Scientist: An arginine sits on one of this target's helices, between a leucine and a mostly nonpolar stretch running into a loop. The target is a redoxin domain-containing protein from Chitinophaga, and the binder is a nanobody, numbered sequentially rather than by an antibody scheme.

Target: MKSVSFFLILVLSATVARAADTLRLPALRLRDAQGALQRLQPGTGGTVVVLLAPDCPLCKNYAPALRELQQQLPDVKIYGIVPGKAYTAAMVQEYARQYAIPFPLLLDGGLAAAKALKGIATPEAFYFSPRGALVYRGLIDDRMAGLGKKRRVVTERYLESAILRNKAGLAVTNSRTEPIGCLINDY

Starting nanobody: QVQLVESGGGVVQAGGSLRLSCAASGSGFRIEFMAWYRQAPGNVRRLVAAIDSKTGDVNYEDSVRGRFTISRDNAENTVSLQMNSLKPEDTAIYYCNVVSTRSGGPLMSESWGQGTQVTVSS

Predicted starting complex, target first:
């Protein structure tokens, strides 16, 4: 009677978990723009990883929002990852200085992190729970309707909504969006 | 800007009940979800319960599951917390939390109530 119901409930819960993306926070070591070796560390509020290119117009456009996000969410670890060999430490340092980036920017010249994340473009954001499970990937927000088509009004704040809902234990309604930006072509 | 009015705290004997209420007011925003947090002396503020304003999906911290019920009234922009079978360990300041958006704004906003004391005596 009640025991049969308990088994059915457990099966349904497992089914929902299996539908989620199995990507985990990568266990990688990358150098920052100052040459210090860094690991992607989980934050108590989780971890954001953003694929960024210093010369990408959208990465410049989103930099203030990412700075403000870190200021709003100090318990979330944020890492920027710069994929490919086109970007020197000096270029990355200048980008960080120009936009007052408060989080580490890591050089991914060998594309180890981009490959582990299956990255498509810059910017592309990934939010991992405190336990390292992928919660969200894709757009930071909906400011771009398509390539070269900026919206007048942001109506969807995909990344921040996923972070705040996950921290409150609520369902994340848009767990994946398709990124818009500069394609990662050096694979 | 979202303004929050909390009510319903007080002193109760163990095993008793209290109902907390929080009404959100203001213009130019949409409520995404609402929550209750609590902070006991010497501890960090911790989530108690949350409710999605659109879907009604709920989450409870394990220690209150089955004893507390979060509910909402979207017409009044109100969140309530019915607290039954109260224990001395439930003694804390309870804070209303509202997460909202404004049209065109780049980020979401968190608003916090001033807190209401709940004291559960043995």
């Amino acid at each position: 009677m009640k025991s049969v119901s308990f088994f059915l409930i457990l099966v349904l819960s497992a089914t929902v978990a299996r539908a989620a993306d199995t990507l985990r926070l990568p266990a990688l070591r990358l150098r920052d723009a100052q040459g210090a070796l860094q690991r992607l560390q989980p934050g108590t509020g989780g971890t954001v990883v953003v694929l960024l290119a210093p010369d990408c117009p959208l990465c410049k456009n989103y930099a203030p929002a990412l700075r403000e996000l870190q200021q709003q969410l100090p318990d979330v670890k944020i890492y920027g990852i710069v994929p490919g060999k086109a970007y020197t430490a000096a270029m990355v340092q200048e980008y960080a200085r120009q936009y007052a980036i408060p989080f580490p920017l890591l050089l991914d010249g060998g594309l180890a992190a981009a490959k582990a994340l299956k990255g498509i473009a810059t910017p592309e954001a990934f939010y991992f729970s405190p336990r390292g499970a992928l919660v969200y990937r894709g757009l930071i927000d909906d400011r771009m309707a398509g390539l070269g088509k900026k919206r007048r009004v942001v109506t969807e704040r995909y990344l921040e909504s996923a972070i705040l809902r996950n921290k409150a234990g609520l369902a994340v309604t848009n767990s994946r969006t398709e990124p818009i930006g500069c394609l990662i072509n050096d694979y | 800007q979202v303004q929050l009015v909390e009510s319903g705290g007080g002193v109760v004997q163990a095993g008793g009940s209290l109902r907390l209420s929080c009404a959100a007011s203001g213009s130019g925003f949409r409520i995404e979800f609402m929550a209750w947090y609590r902070q006991a002396p010497g501890n960090v503020r911790r989530l108690v319960a949350a409710i999605d304003s659109k879907t009604g999906d709920v989450n409870y911290e394990d220690s209150v599951r089955g004893r507390f019920t979060i509910s909402r009234d979207n017409a009044e922009n109100t969140v309530s917390l019915q607290m039954n079978s109260l224990k001395p360990e439930d003694t804390a300041i309870y804070y209303c939390n509202v997460v909202s958006t404004r049209s065109g704004g780049p980020l979401m906003s968190e608003s916090w109530g001033q807190g209401t004391q709940v004291t559960v005596s043995s």

How do they meet?

Colleague: All the structures and binding effects here are computed predictions, not laboratory measurements. That arginine, Arg165, forms salt bridges with the nanobody's Glu32 in CDR1 and Asp52 in CDR2. The binder's Phe33 covers the target's Leu164, Arg165, Ala168 and Leu170. CDR3 runs past the target's Arg157 and Glu160 toward Glu68 and Gln72.

Scientist: What does mutating alanine 50 to isoleucine in CDR2 do?

Colleague: Predicted binding is sharply reduced. Ala50 rests on the target's Leu170. Isoleucine reaches Ala168 as well, but the binder's Phe33 and Leu47 both lose touch with that residue. Despite new hydrogen bonds elsewhere, the extra bulk seems to crowd its neighbours.

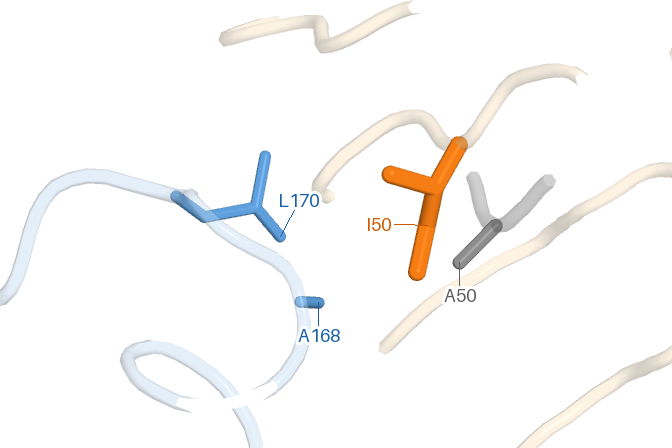
Alanine 50 to isoleucine beside Ala168 and Leu170, with the old side chain gray, the new one orange and target residues blue. Throughout, dashed lines are the polar contacts of just the one model drawn; some don't hold up in repeat predictions, and the text doesn't count them.

Scientist: And arginine 30 to lysine, phenylalanine 33 to leucine and leucine 107 to valine together?

Colleague: That variant is far inferior to the start by the score. Position 30 has no stable contact either way. Leu33 gives up the target's Ala168, and in CDR3 the shorter Val107 keeps Glu68 but loses Leu69 and Glu160. Thinner packing may be responsible, though the mutations can't be separated.

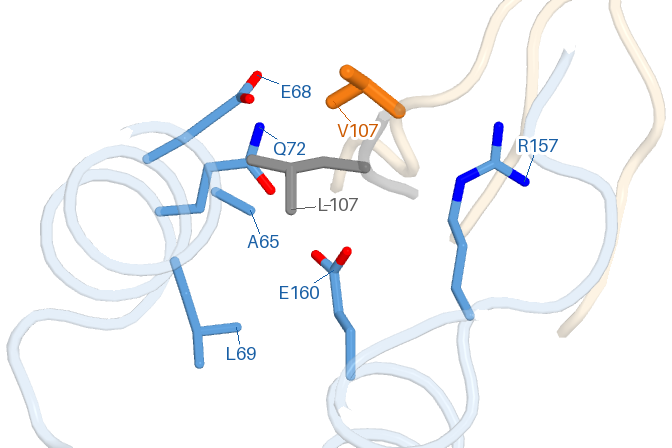
Leucine 107 to valine, with the target's Glu68, Leu69 and Glu160.

Scientist: What about aspartate 57 to glutamate in CDR2?

Colleague: Predicted binding is improved, and this becomes the current lead. Asp57 only grazes the target's Leu170 and Ala171. Glutamate packs against both, hydrogen-bonds to the Ala171 backbone and forms a salt bridge with Arg165, while the binder's Glu32 loses its own. One extra methylene apparently puts the charge within reach.

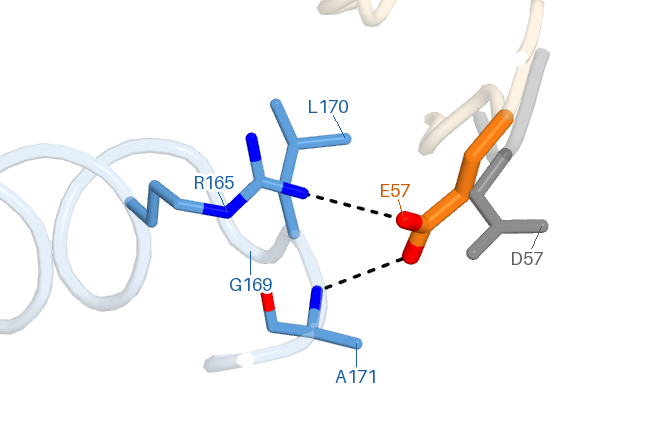
Aspartate 57 to glutamate, with the target's Arg165, Leu170 and Ala171.

Scientist: Suppose CDR3 takes leucine 107 to histidine, methionine 108 to leucine and serine 109 to tyrosine.

Colleague: Predicted binding is essentially unchanged, so none is kept. His107 adds hydrogen bonds to the target's Glu68 and Glu160, which leucine's side chain cannot make, and Tyr109 lies against Gln72 where serine had no lasting contact. Leu108 packs like methionine but lacks its backbone hydrogen bond to Gln72. The added contacts bring no net benefit.

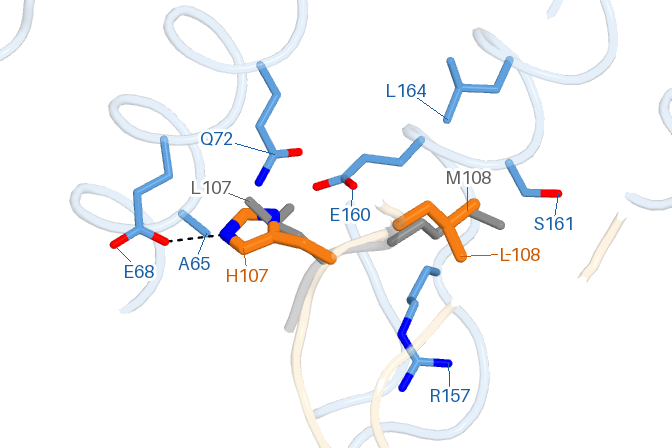
Leucine 107 to histidine and methionine 108 to leucine, with the target's Glu68, Gln72, Glu160 and Leu164.

Scientist: How about alanine 50 to glutamate, asparagine 59 to isoleucine and leucine 107 to proline?

Colleague: These are expected to reduce affinity greatly, and the binder has no reliable placement. In the current lead, Ala50 faces the target's nonpolar Ala168 and Leu170, an unlikely home for a charge. Asn59, in CDR2, hydrogen-bonds to the Ala168 backbone, which isoleucine's side chain cannot do. Proline could also distort CDR3.

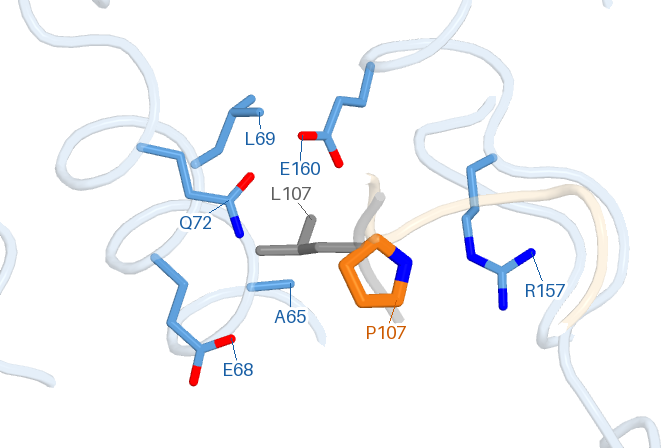
Leucine 107 to proline, laid onto the earlier design's pose, near the target's Glu68, Gln72 and Glu160.

Scientist: And alanine 50 to valine, asparagine 59 to tyrosine and threonine 101 to tyrosine?

Colleague: Predicted binding is severely reduced, and the docking is again uncertain. Each side chain grows: positions 50 and 59 near the target's Ala168, and CDR3 position 101 where threonine lies against Arg157. Crowding is plausible, but I can't say which mutation matters.

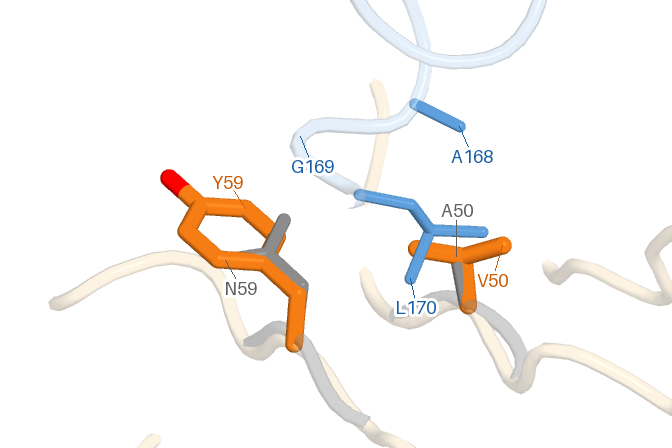
Asparagine 59 to tyrosine and alanine 50 to valine, laid onto the earlier design's pose, by the target's Ala168, Gly169 and Leu170.

Scientist: What happens with aspartate 52 to proline, glycine 105 to glutamate and leucine 107 to aspartate?

Colleague: The variant is far inferior by the score, with no trustworthy binding arrangement. Proline removes a charge that pairs with the target's Arg165. Gly105, whose backbone bonds to Arg157, acquires a side chain, and Asp107 would face the like charges of Glu68 and Glu160. Any of these could hurt.

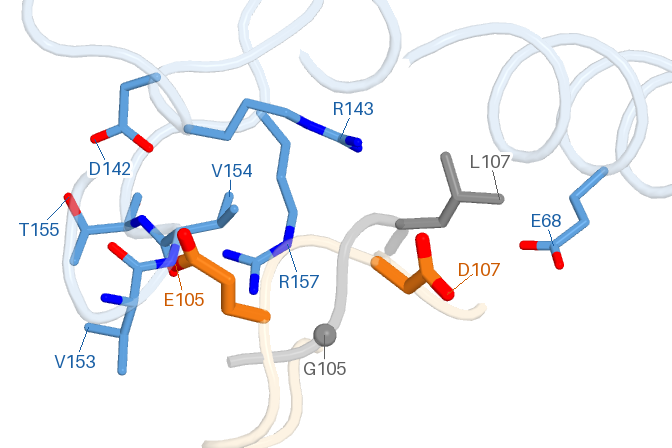
Leucine 107 to aspartate and glycine 105 to glutamate, laid onto the earlier design's pose, with the target's Glu68, Val154 and Arg157.

Scientist: Take phenylalanine 33 to valine, asparagine 59 to glycine and glycine 104 to serine.

Colleague: Expected affinity falls steeply, and the complex can't be modelled with confidence. Valine offers less surface to the patch around the target's Leu170, and Gly59 lacks the amide for bonding to Ala168. In the current lead, CDR3's Gly104 merely skims Val153, Val154 and Arg157, so serine's part is unclear.

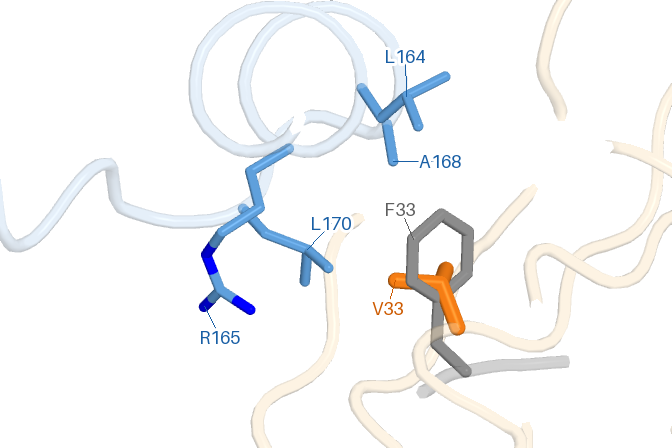
Phenylalanine 33 to valine, with the target's Leu164, Arg165, Ala168 and Leu170.

Scientist: What about arginine 102 to tyrosine in CDR3?

Colleague: It leaves predicted binding about the same and isn't retained. Arg102 bonds to the target's Arg157 through its backbone, whereas tyrosine only brushes that residue. Neither the bond nor the positive charge appears essential.

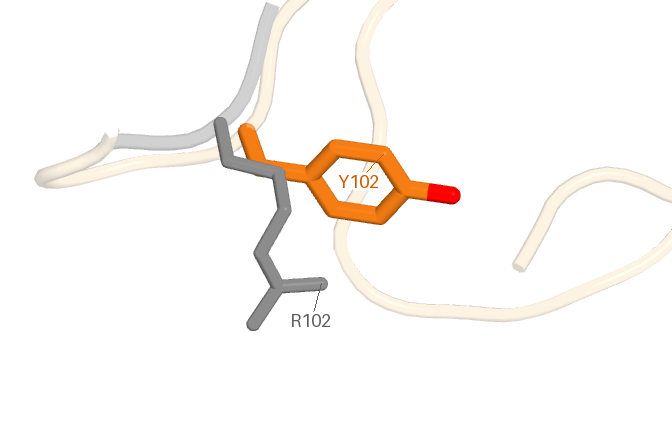
Arginine 102 to tyrosine, with no target residue close enough to be drawn.

Scientist: And phenylalanine 33 to leucine, aspartate 52 to asparagine and glycine 105 to asparagine?

Colleague: Predicted binding is greatly reduced. Leu33 loses the target's Leu164 and Ala168. Neutral Asn52 forms no salt bridge with Arg165, and the binder's Glu57 loses its bridge too. Asn105 keeps the backbone bond to Arg157, though Arg102 does not. I suspect the lost charge pairing, but it isn't isolated.

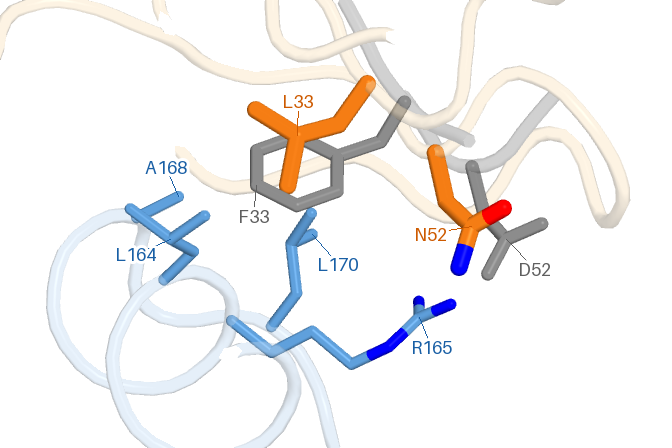
Phenylalanine 33 to leucine and aspartate 52 to asparagine, around the target's Arg165 and Leu170.

Scientist: How does phenylalanine 33 to isoleucine fare with leucine 107 to histidine and serine 109 to tyrosine?

Colleague: The combination is expected to enhance affinity, and all three mutations join Glu57 in the current lead. Ile33 touches less than phenylalanine, keeping the target's Arg165 and Leu170. His107 hydrogen-bonds to Glu68 and Glu160, Tyr109 packs against Gln72, and the binder's Glu110 gains a salt bridge with Lys167. Histidine and tyrosine bring no gain in the earlier variant with Phe33 and Leu108, so context seems to matter and no single mutation earns the credit.

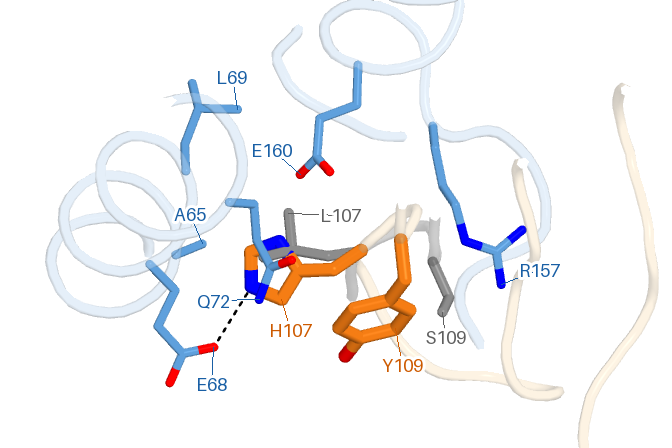
Leucine 107 to histidine and serine 109 to tyrosine, with the target's Ala65, Glu68, Gln72 and Glu160.

Scientist: What does glutamate 110 to glutamine do in CDR3?

Colleague: By the score it is level with the current lead, which stays. Glutamine still lies against the target's Leu164 but loses the salt bridge with Lys167, suggesting that this charge pair contributes little.

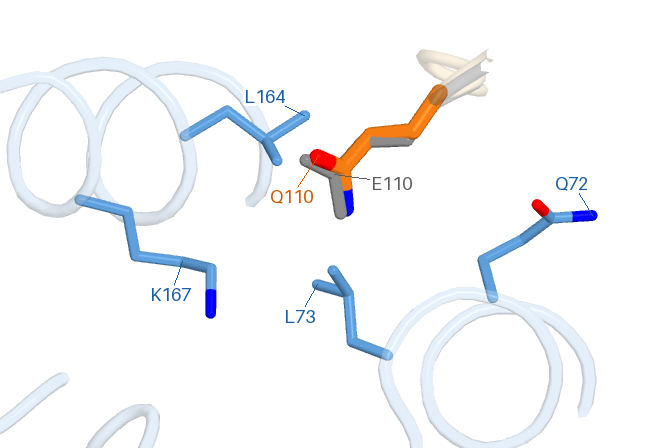
Glutamate 110 to glutamine, near the target's Leu164 and Lys167.

Scientist: And threonine 101 to leucine?

Colleague: Predicted binding hardly moves, so threonine remains. Either side chain packs against the target's Arg157. The binder's His107 loses its bond to Glu68, as in the Gln110 variant, so that bond looks dispensable.

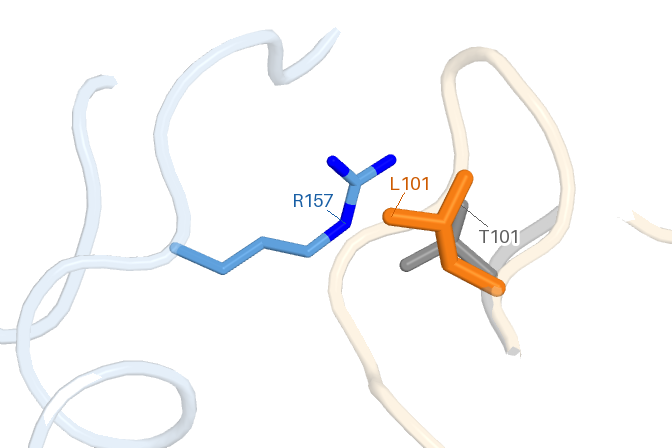
Threonine 101 to leucine, beside the target's Arg157.

Scientist: Consider aspartate 52 to leucine, threonine 101 to serine and arginine 102 to aspartate.

Colleague: That variant is inferior by the score. Ser101 and Asp102 preserve the existing contacts with the target's Arg157. Leu52 packs against Arg165 and Leu170 but cannot pair with a charge, and the Glu57 salt bridge disappears too. Nonpolar contact seems an incomplete substitute there.

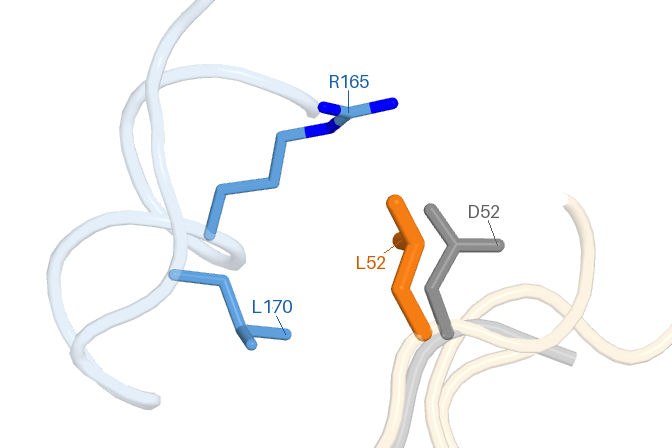
Aspartate 52 to leucine, with the target's Arg165 and Leu170.

Scientist: What about proline 106 to threonine in CDR3?

Colleague: Predicted binding drops steeply. Proline makes only glancing contacts, while threonine hydrogen-bonds to the target's Arg157 and the Val154 backbone. The binder's Arg102 loses its bond to Arg157, but the contacts don't explain so large a fall. Perhaps proline's rigid ring holds the loop in shape.

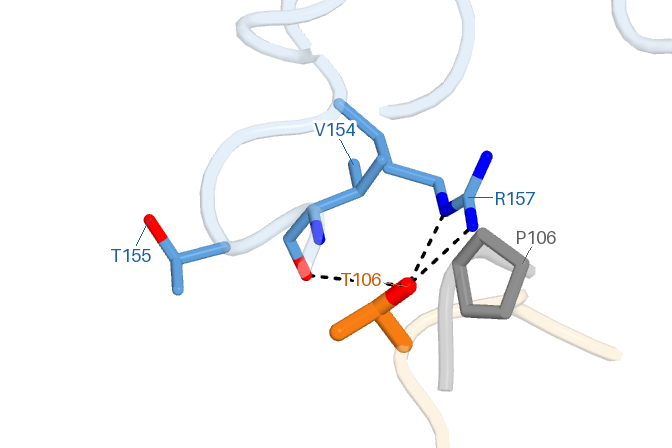
Proline 106 to threonine, with the old binder laid onto the new pose, by the target's Val154, Thr155 and Arg157.

Scientist: And aspartate 52 to tryptophan, valine 58 to glutamine and tyrosine 109 to lysine?

Colleague: Together they are expected to reduce affinity substantially. Trp52 leans on the target's Arg165 without a salt bridge, and Glu57 again loses its own. CDR2 position 58 scarcely reaches Leu170 either way, and Lys109 gives up most of tyrosine's contact with Gln72. Both the lost charge pairing and the lost packing may contribute.

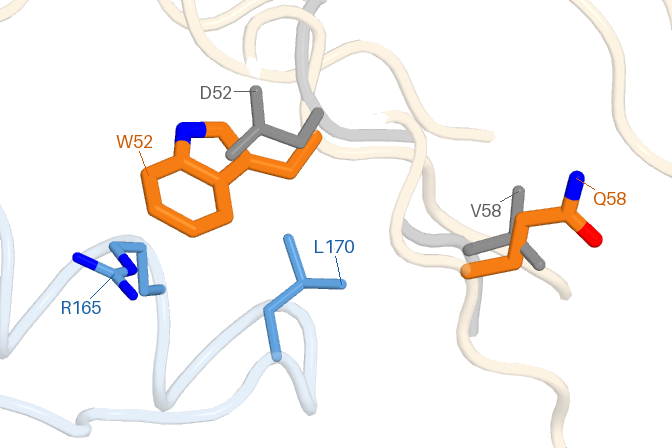
Aspartate 52 to tryptophan and valine 58 to glutamine, near the target's Arg165 and Leu170.

Scientist: What does valine 99 to tyrosine do in CDR3?

Colleague: It is far inferior to the current lead by the score. Both side chains touch the target's Leu164, but with tyrosine, the binder's Met108 loses Arg157, and Glu110 loses Leu164 and Lys167. The larger ring probably displaces the far end of the loop.

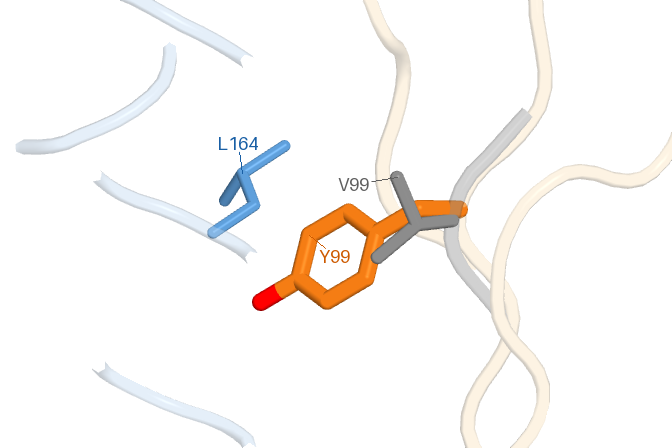
Valine 99 to tyrosine, against the target's Leu164.

Scientist: Which design is best overall?

Colleague: The one carrying Ile33, Glu57, His107 and Tyr109. It is far superior to the start by the score, and its interface is confidently predicted.

Final nanobody: QVQLVESGGGVVQAGGSLRLSCAASGSGFRIEIMAWYRQAPGNVRRLVAAIDSKTGEVNYEDSVRGRFTISRDNAENTVSLQMNSLKPEDTAIYYCNVVSTRSGGPHMYESWGQGTQVTVSS

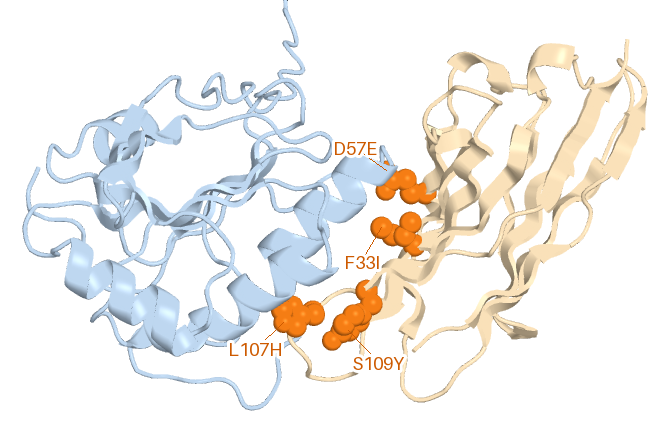
The final complex, with the target pale blue, the binder pale orange and side chains that differ from the start as orange spheres.

Scientist: So what does this target want from a binder?

Colleague: The predictions favor acidic partners for its Arg165, namely aspartate at binder position 52 and glutamate at 57. Glu57 helps on its own, and every variant replacing Asp52 fares worse, though always alongside other mutations. Around the target's Ala168 and Leu170, they favor a small alanine at 50, asparagine at 59 for the backbone bond, and hydrophobic isoleucine at 33 as part of a combination.

In that combination, His107 offers hydrogen bonds to the target's acidic Glu68 and Glu160, Tyr109 covers Gln72, and Met108 spans Arg157 to Leu164. Positions 101, 102 and 110 each tolerate a substitution. The predictions argue against adding bulk at 50 or 99, removing the charge at 52, and trading Pro106 for threonine, even when the replacement makes new contacts.